# Changing a minibinder against ClpS

The target is the ATP-dependent Clp protease adaptor ClpS from Bacteroidota.

Target sequence: MNTTEPYKAESEEADLLVADGNRYQLVVWNDEVNTFQWVIETLIEVCGHTPEQAEQSAMIIHTKGKYAVKEGAYNVLKSMRDTIVERGINATIEELSEK

Starting binder: QYRYKKFNPVRKGDNIVEFEIEIDDDPDADIKVTVRIYDADTGELLESRVIYLPKNPNKRTFYVEIGNETHKATVTIDGTTLTLTFDGEELEAQ

Predicted starting complex, target first:
């Protein structure tokens, strides 16, 4: 099988991804077993935070107990959440609007 | 196979908290938890949240904020039995 269809993806997926991608939040929760630095490294490696963003997020998680570290499509966040949980950090996915 | 349970409401201070849990038999599907928070005096629905939990054995615990306090809940799935503990108390299903 040598055929590919690369160009169909350009015009419509961007619009669909934007419409889907704003409905969920990835929430990371504080716990007593993970170091501040481990949380920072995880946010950088898994969520794509800059070092500055990750440090800020980790501080909020520590002081406020939680932070919504990413917004996006459910399946994208699920992949991130599962990786974070494998690292021993408590994380959930929450819907942005449920009224 | 699809499982659905709604739990008897529990009072926490000035609020009534109600949990509803949906579980698909697909091992890749998340556990869906709906949390509703009511004013205990008026019965008014103040907030509704949907939380998605992994089915990974180590991560069935979740947290609920009620009146600026964080409360801990745990969903346990043991074969066909689904239980929910909230603030250390096992809730009765409806």
């Amino acid at each position: 099988m040598n055929t590919t269809e690369p160009y169909k993806a350009e015009s419509e997926e961007a619009d669909l991804l934007v419409a889907d991608g704003n409905r969920y939040q990835l929430v990371v929760w504080n716990d007593e077993v993970n170091t501040f630095q481990w949380v920072i490294e995880t946010l950088i490696e898994v969520c794509g935070h800059t070092p500055e963003q990750a440090e800020q997020s980790a501080m909020i998680i520590h002081t406020k107990g939680k932070y919504a570290v990413k917004e996006g499509a459910y399946n994208v966040l699920k992949s991130m959440r599962d990786t974070i949980v494998e690292r021993g950090i408590n994380a959930t996915i929450e819907e942005l609007s449920e009224k | 196979q699809y499982r659905y349970k709604k739990f008897n409401p529990v009072r926490k201070g000035d609020n009534i908290v109600e949990f509803e849990i949906e579980i698909d038999d697909d091992p890749d599907a998340d556990i869906k938890v709906t949390v509703r928070i009511y004013d205990a005096d008026t019965g008014e629905l103040l907030e509704s949240r949907v939380i998605y939990l992994p089915k990974n054995p180590n991560k069935r615990t979740f947290y609920v904020e009620i009146g600026n306090e964080t409360h801990k809940a745990t969903v346990t799935i043991d074969g066909t039995t689904l239980t929910l503990t909230f603030d250390g108390e096992e809730l009765e299903a409806q």

All structures and effects on binding are computed rather than measured, and reflect how a predictive model judges the interface.

1. The binder changes D30E, I51T and K59R together rank lower than the starting design, which remains the reference. In a binder loop, E30 keeps the aspartate's hydrogen bond to target Y74 and salt bridge to target R81, but approaches the target's acidic D82, and binder D28 loses its backbone hydrogen bond to target K78. T51 adds a hydrogen bond to target E94, while position 59 still makes no lasting contact. The longer glutamate may unsettle the loop, but its effect is not isolated.

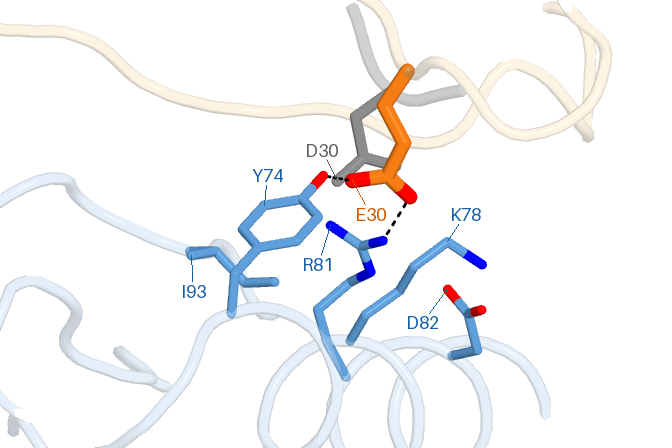
D30E, with the old side chain in gray, the new one in orange, and target Y74, K78, R81 and D82 in blue. Each close-up shows one of several predicted models, with close polar atoms joined by dashes; the description keeps to bonds found in a majority of the models.

2. Y52F leaves the ranking about level, and the reference stands. On the binder's fifth strand, either ring rests against target Y24, Y74 and I93, with backbone hydrogen bonds to target R81 and I93. Phenylalanine gives up the hydrogen bond and packing with target E95, suggesting that the hydroxyl contributes little.

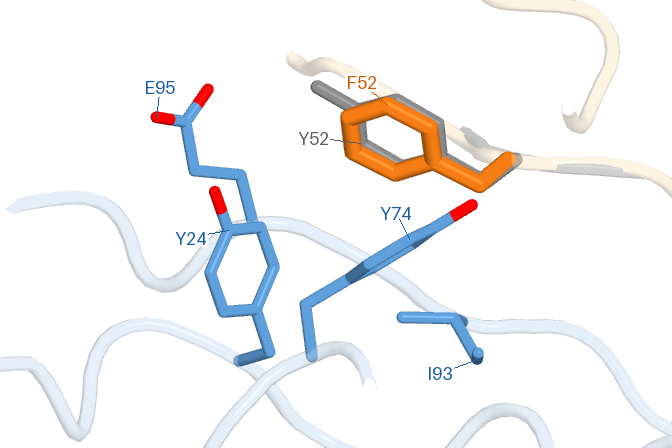
Y52F among target Y24, Y74, I93 and E95.

3. K59M is predicted to boost binding and gives a new reference. Neither side chain at this sixth-strand position steadily contacts the target. Elsewhere, binder D30 gains a salt bridge to target K78 and binder P54 meets target V85, while binder E65 loses its packing against target K66. No direct contact explains the gain.

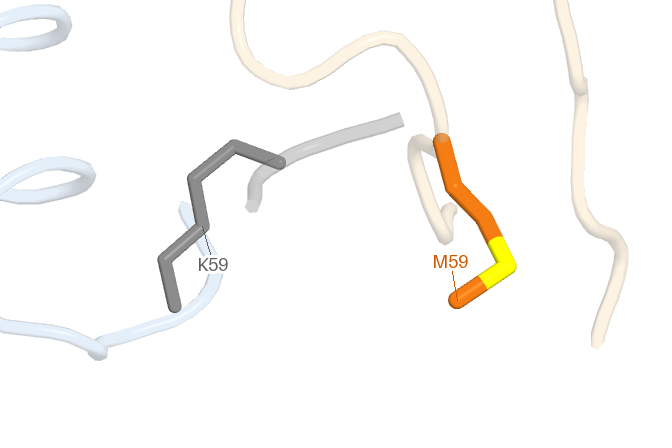
K59M, with the old binder overlaid on the new pose and no target residue near enough to draw.

4. Combining Y52D, L53W and T61D sends the ranking far lower. The binder can no longer be placed reliably, so its new contacts are unknown. Replacing the ring at 52 with a small acid is a plausible cause. However, tryptophan also adds bulk where L53 lay against target T92, and D61 adds charge where threonine grazed target N90.

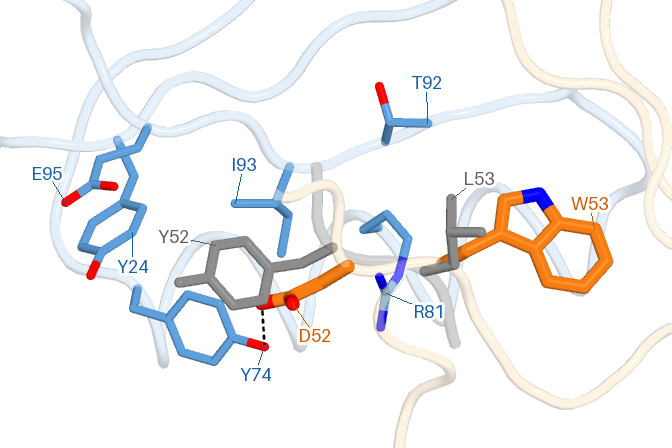
Y52D and L53W with target Y24, Y74, R81, T92 and I93.

5. The variant carrying V50A, I51R and T61V ranks lower. A50 still touches target E95, but the hydrogen bond between their backbones disappears, as does the bond from binder Y52 to E95. R51 keeps isoleucine's contact with target E94 and loses target T92, while V61 stays peripheral. The fifth strand seems to pair less well with the target, though no one change can be blamed.

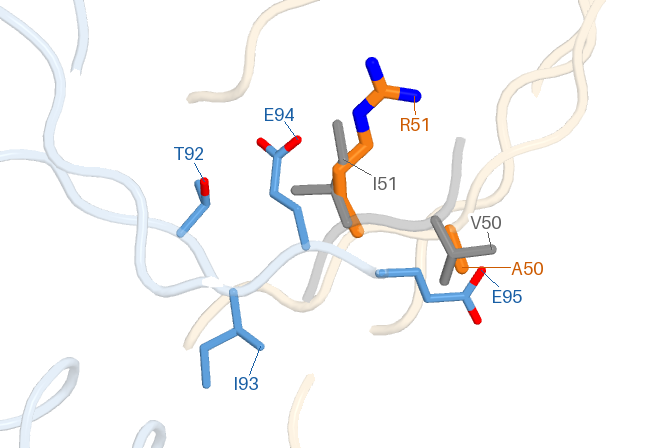
V50A and I51R alongside target T92, I93, E94 and E95.

6. D30L alone is predicted to diminish binding sharply. The reference aspartate hydrogen-bonds to target Y74 and forms salt bridges with K78 and R81 on the target's helix. Leucine can do neither, and the variant has no dependable binding pose. This basic patch appears to favor a short acidic partner.

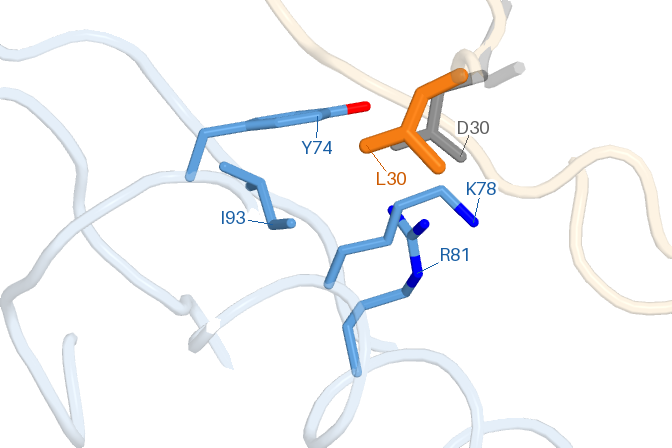
D30L, overlaid on the earlier design's pose, near target Y74, K78 and R81.

7. With I51F, Y52F and P57R, the design ranks lower. F51 loses target T92, F52 loses target E95, and binder D30 gives up its salt bridge to target K78, although loop residue R57 meets target V85 more fully than proline did. Since Y52F alone was about neutral in the starting design, suspicion falls on the other changes or on the combination.

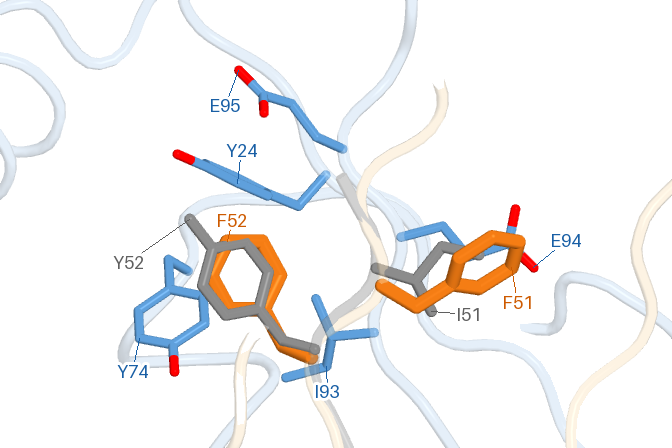
Y52F and I51F near target Y24, Y74, E94 and E95, with the old binder overlaid on the new pose.

8. E65K lowers the ranking. Glutamate on the binder's sixth strand forms a salt bridge with target K66, whereas lysine finds no lasting partner. Losing that attraction between opposite charges is the likely cost.

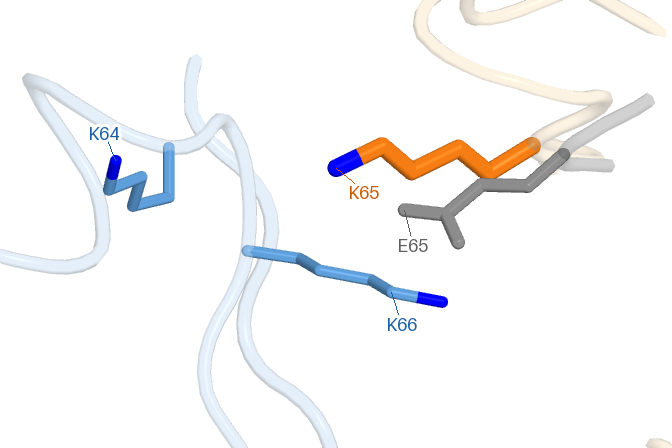
E65K beside target K64 and K66.

9. Together, I51Y, Y63R and E65K rank far lower, and the binder's placement becomes uncertain. In the reference, I51 lies against target T92 and E94, and Y63 against target W29. The fall exceeds that of E65K alone, so disturbing one or both of these packing sites probably compounds the loss of the salt bridge.

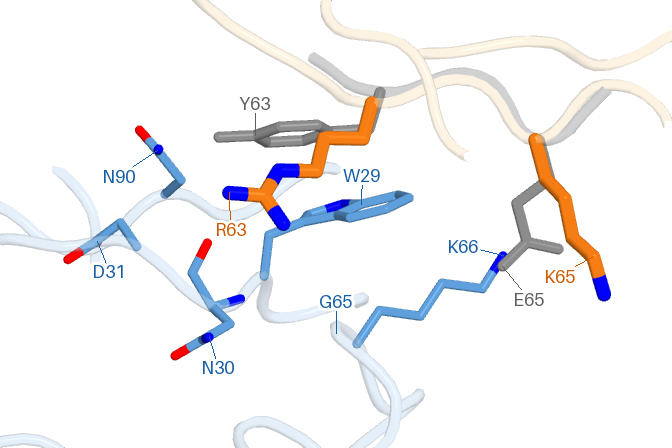
Y63R and E65K, overlaid on the earlier design's pose, near target W29, K66 and N90.

10. I51R by itself is predicted to diminish binding greatly. Arginine gains a salt bridge to target E94, but both it and binder R49 now lie near the positive target K66. Binder positions 51 and 53 also lose contact with target T92. Repulsion and poorer packing may outweigh the new bridge, though the milder fall in variant 5 suggests that the cost depends on the surrounding residues.

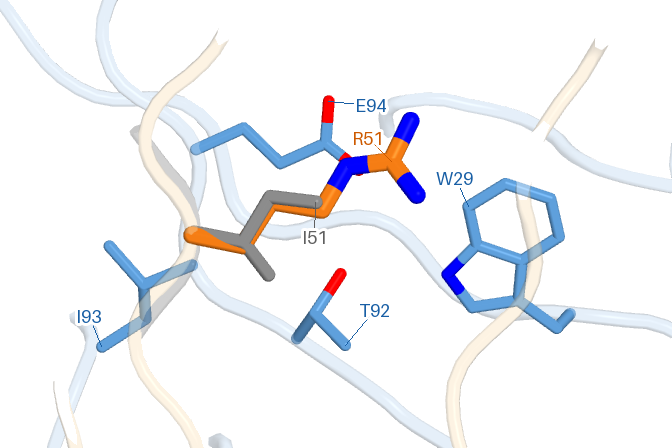
I51R with target W29, T92, I93 and E94.

11. A variant with D30E, Y63E and E65K ranks far lower. No trustworthy pose emerges, so only the old contacts offer clues. The changes lengthen the acid facing target K78 and R81, remove the ring beside target W29, and reverse the charge facing target K66. Their shares of the loss cannot be separated.

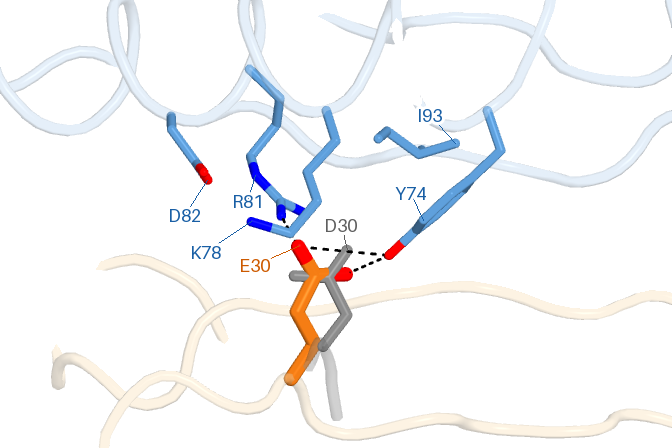
D30E near target Y74, K78, R81 and D82.

12. V50Y, I51Q and P54A are jointly predicted to diminish binding. Y50 gains packing and a hydrogen bond with target Y24, but no longer pairs backbone to backbone with target E95. Q51 loses target T92, the smaller loop residue A54 loses target V85, and binder Y52 loses its hydrogen bond to E95. The added contacts apparently fail to compensate.

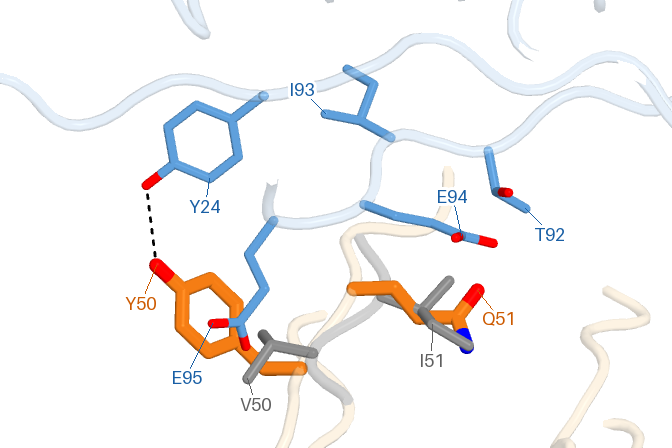
V50Y and I51Q beside target Y24, T92, E94 and E95.

13. D30I ranks lower. Isoleucine only brushes target Y74 and replaces none of the aspartate's polar bonds. Binder D28 loses its backbone hydrogen bond to target K78, while binder L53 trades contact with target T92 for a backbone hydrogen bond to target R81. As with leucine, a nonpolar side chain seems poorly suited to this charged patch.

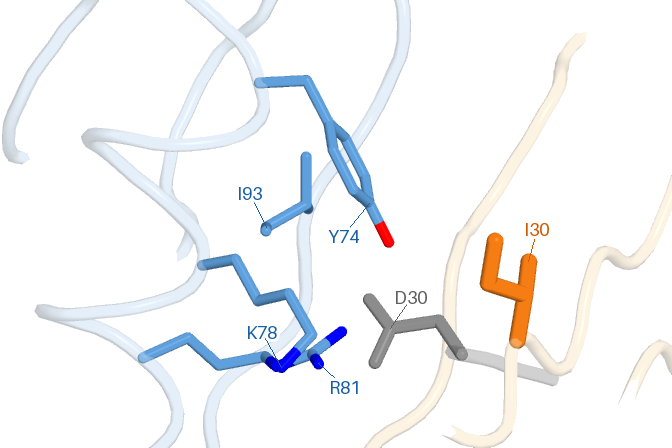
D30I facing target Y74, K78 and R81.

14. Predicted binding diminishes with I51E. Glutamate still touches target E94, but sets one negative charge beside another and loses isoleucine's contact with target T92. Both charges have now fared poorly here, which points to a preference for neutral packing.

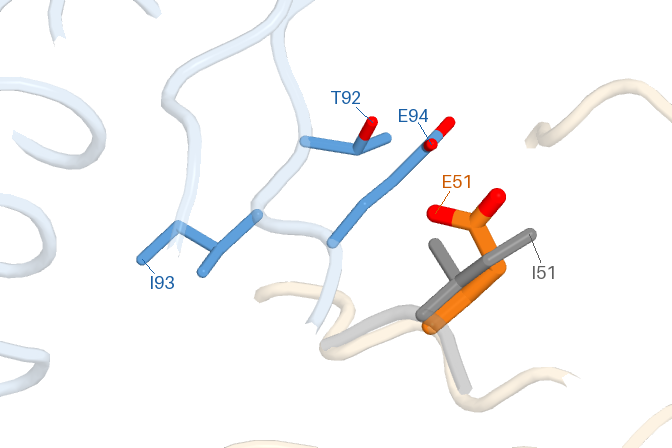
I51E next to target T92, I93 and E94.

15. The combination of S48E, I51M and T70I ranks higher and becomes the reference. Flexible, nonpolar M51 retains both target T92 and E94. On the seventh strand, I70 settles against target W29 and G65, where threonine only skimmed W29. E48 has no lasting contact, whereas serine grazed target S97. Binder Y63 also gains packing with target N90, and binder E65 with target K66. Better hydrophobic cover of W29 is a reasonable explanation, but none of these changes is tested alone.

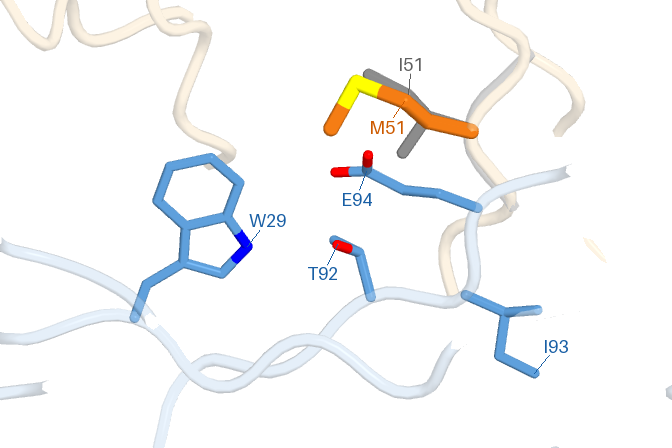
I51M with target W29, T92, I93 and E94.

16. M59K, which restores the original lysine, is predicted to boost binding and is kept. Neither residue makes a sustained contact with the target. The opposite change ranked higher in variant 3, in a different sequence background, and the contacts do not explain the reversal.

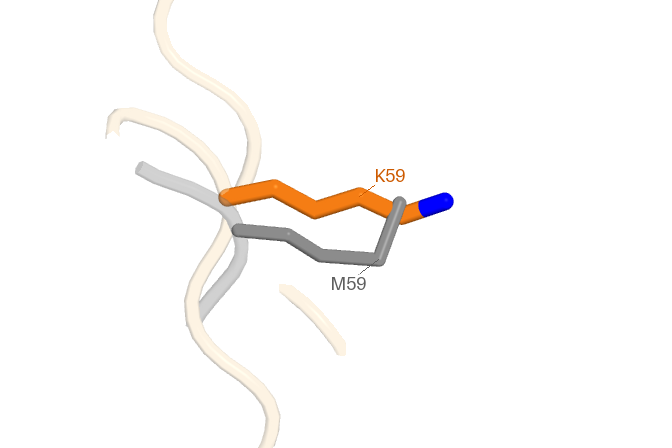
M59K, with no target residue near enough to draw.

Variant 16 is the best design overall. It differs from the start by S48E, I51M and T70I, ranks far higher, and has a confidently predicted interface.

Final binder: QYRYKKFNPVRKGDNIVEFEIEIDDDPDADIKVTVRIYDADTGELLEERVMYLPKNPNKRTFYVEIGNEIHKATVTIDGTTLTLTFDGEELEAQ

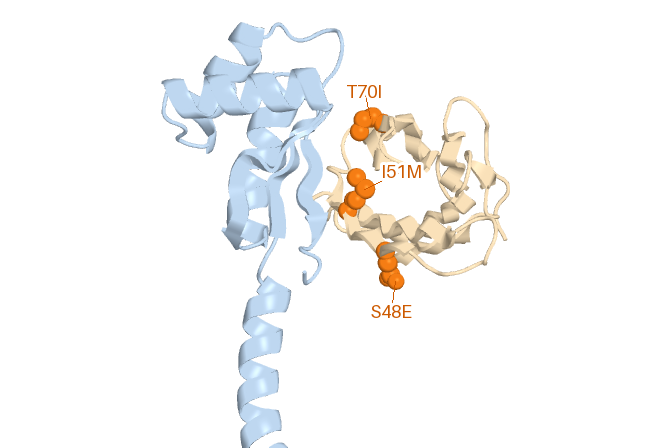
The final complex, with the target in pale blue, the binder in pale orange, and side chains that differ from the start as orange spheres.

The predictions favor a binder whose fifth strand pairs with the target's, through backbone hydrogen bonds from positions 50 and 52 to target E95 and I93. Position 52 suits an aromatic ring, tyrosine or phenylalanine, against target Y24 and Y74. Position 51 suits isoleucine or methionine, each of which reaches both target T92 and E94. Binder L53 and P54 extend the packing over target T92, R81 and V85.

Around this strand, the favored designs keep two acids: binder D30 facing target Y74, K78 and R81, and binder E65 facing target K66. The best also covers target W29 with an aromatic residue at 63 and a hydrophobic one at 70, although both are judged only from combined changes. Position 59 shows no consistent preference. The predictions argue against leucine or isoleucine at 30, either charge at 51 and lysine at 65, and more tentatively against replacing the rings at 52 and 63 with charged side chains.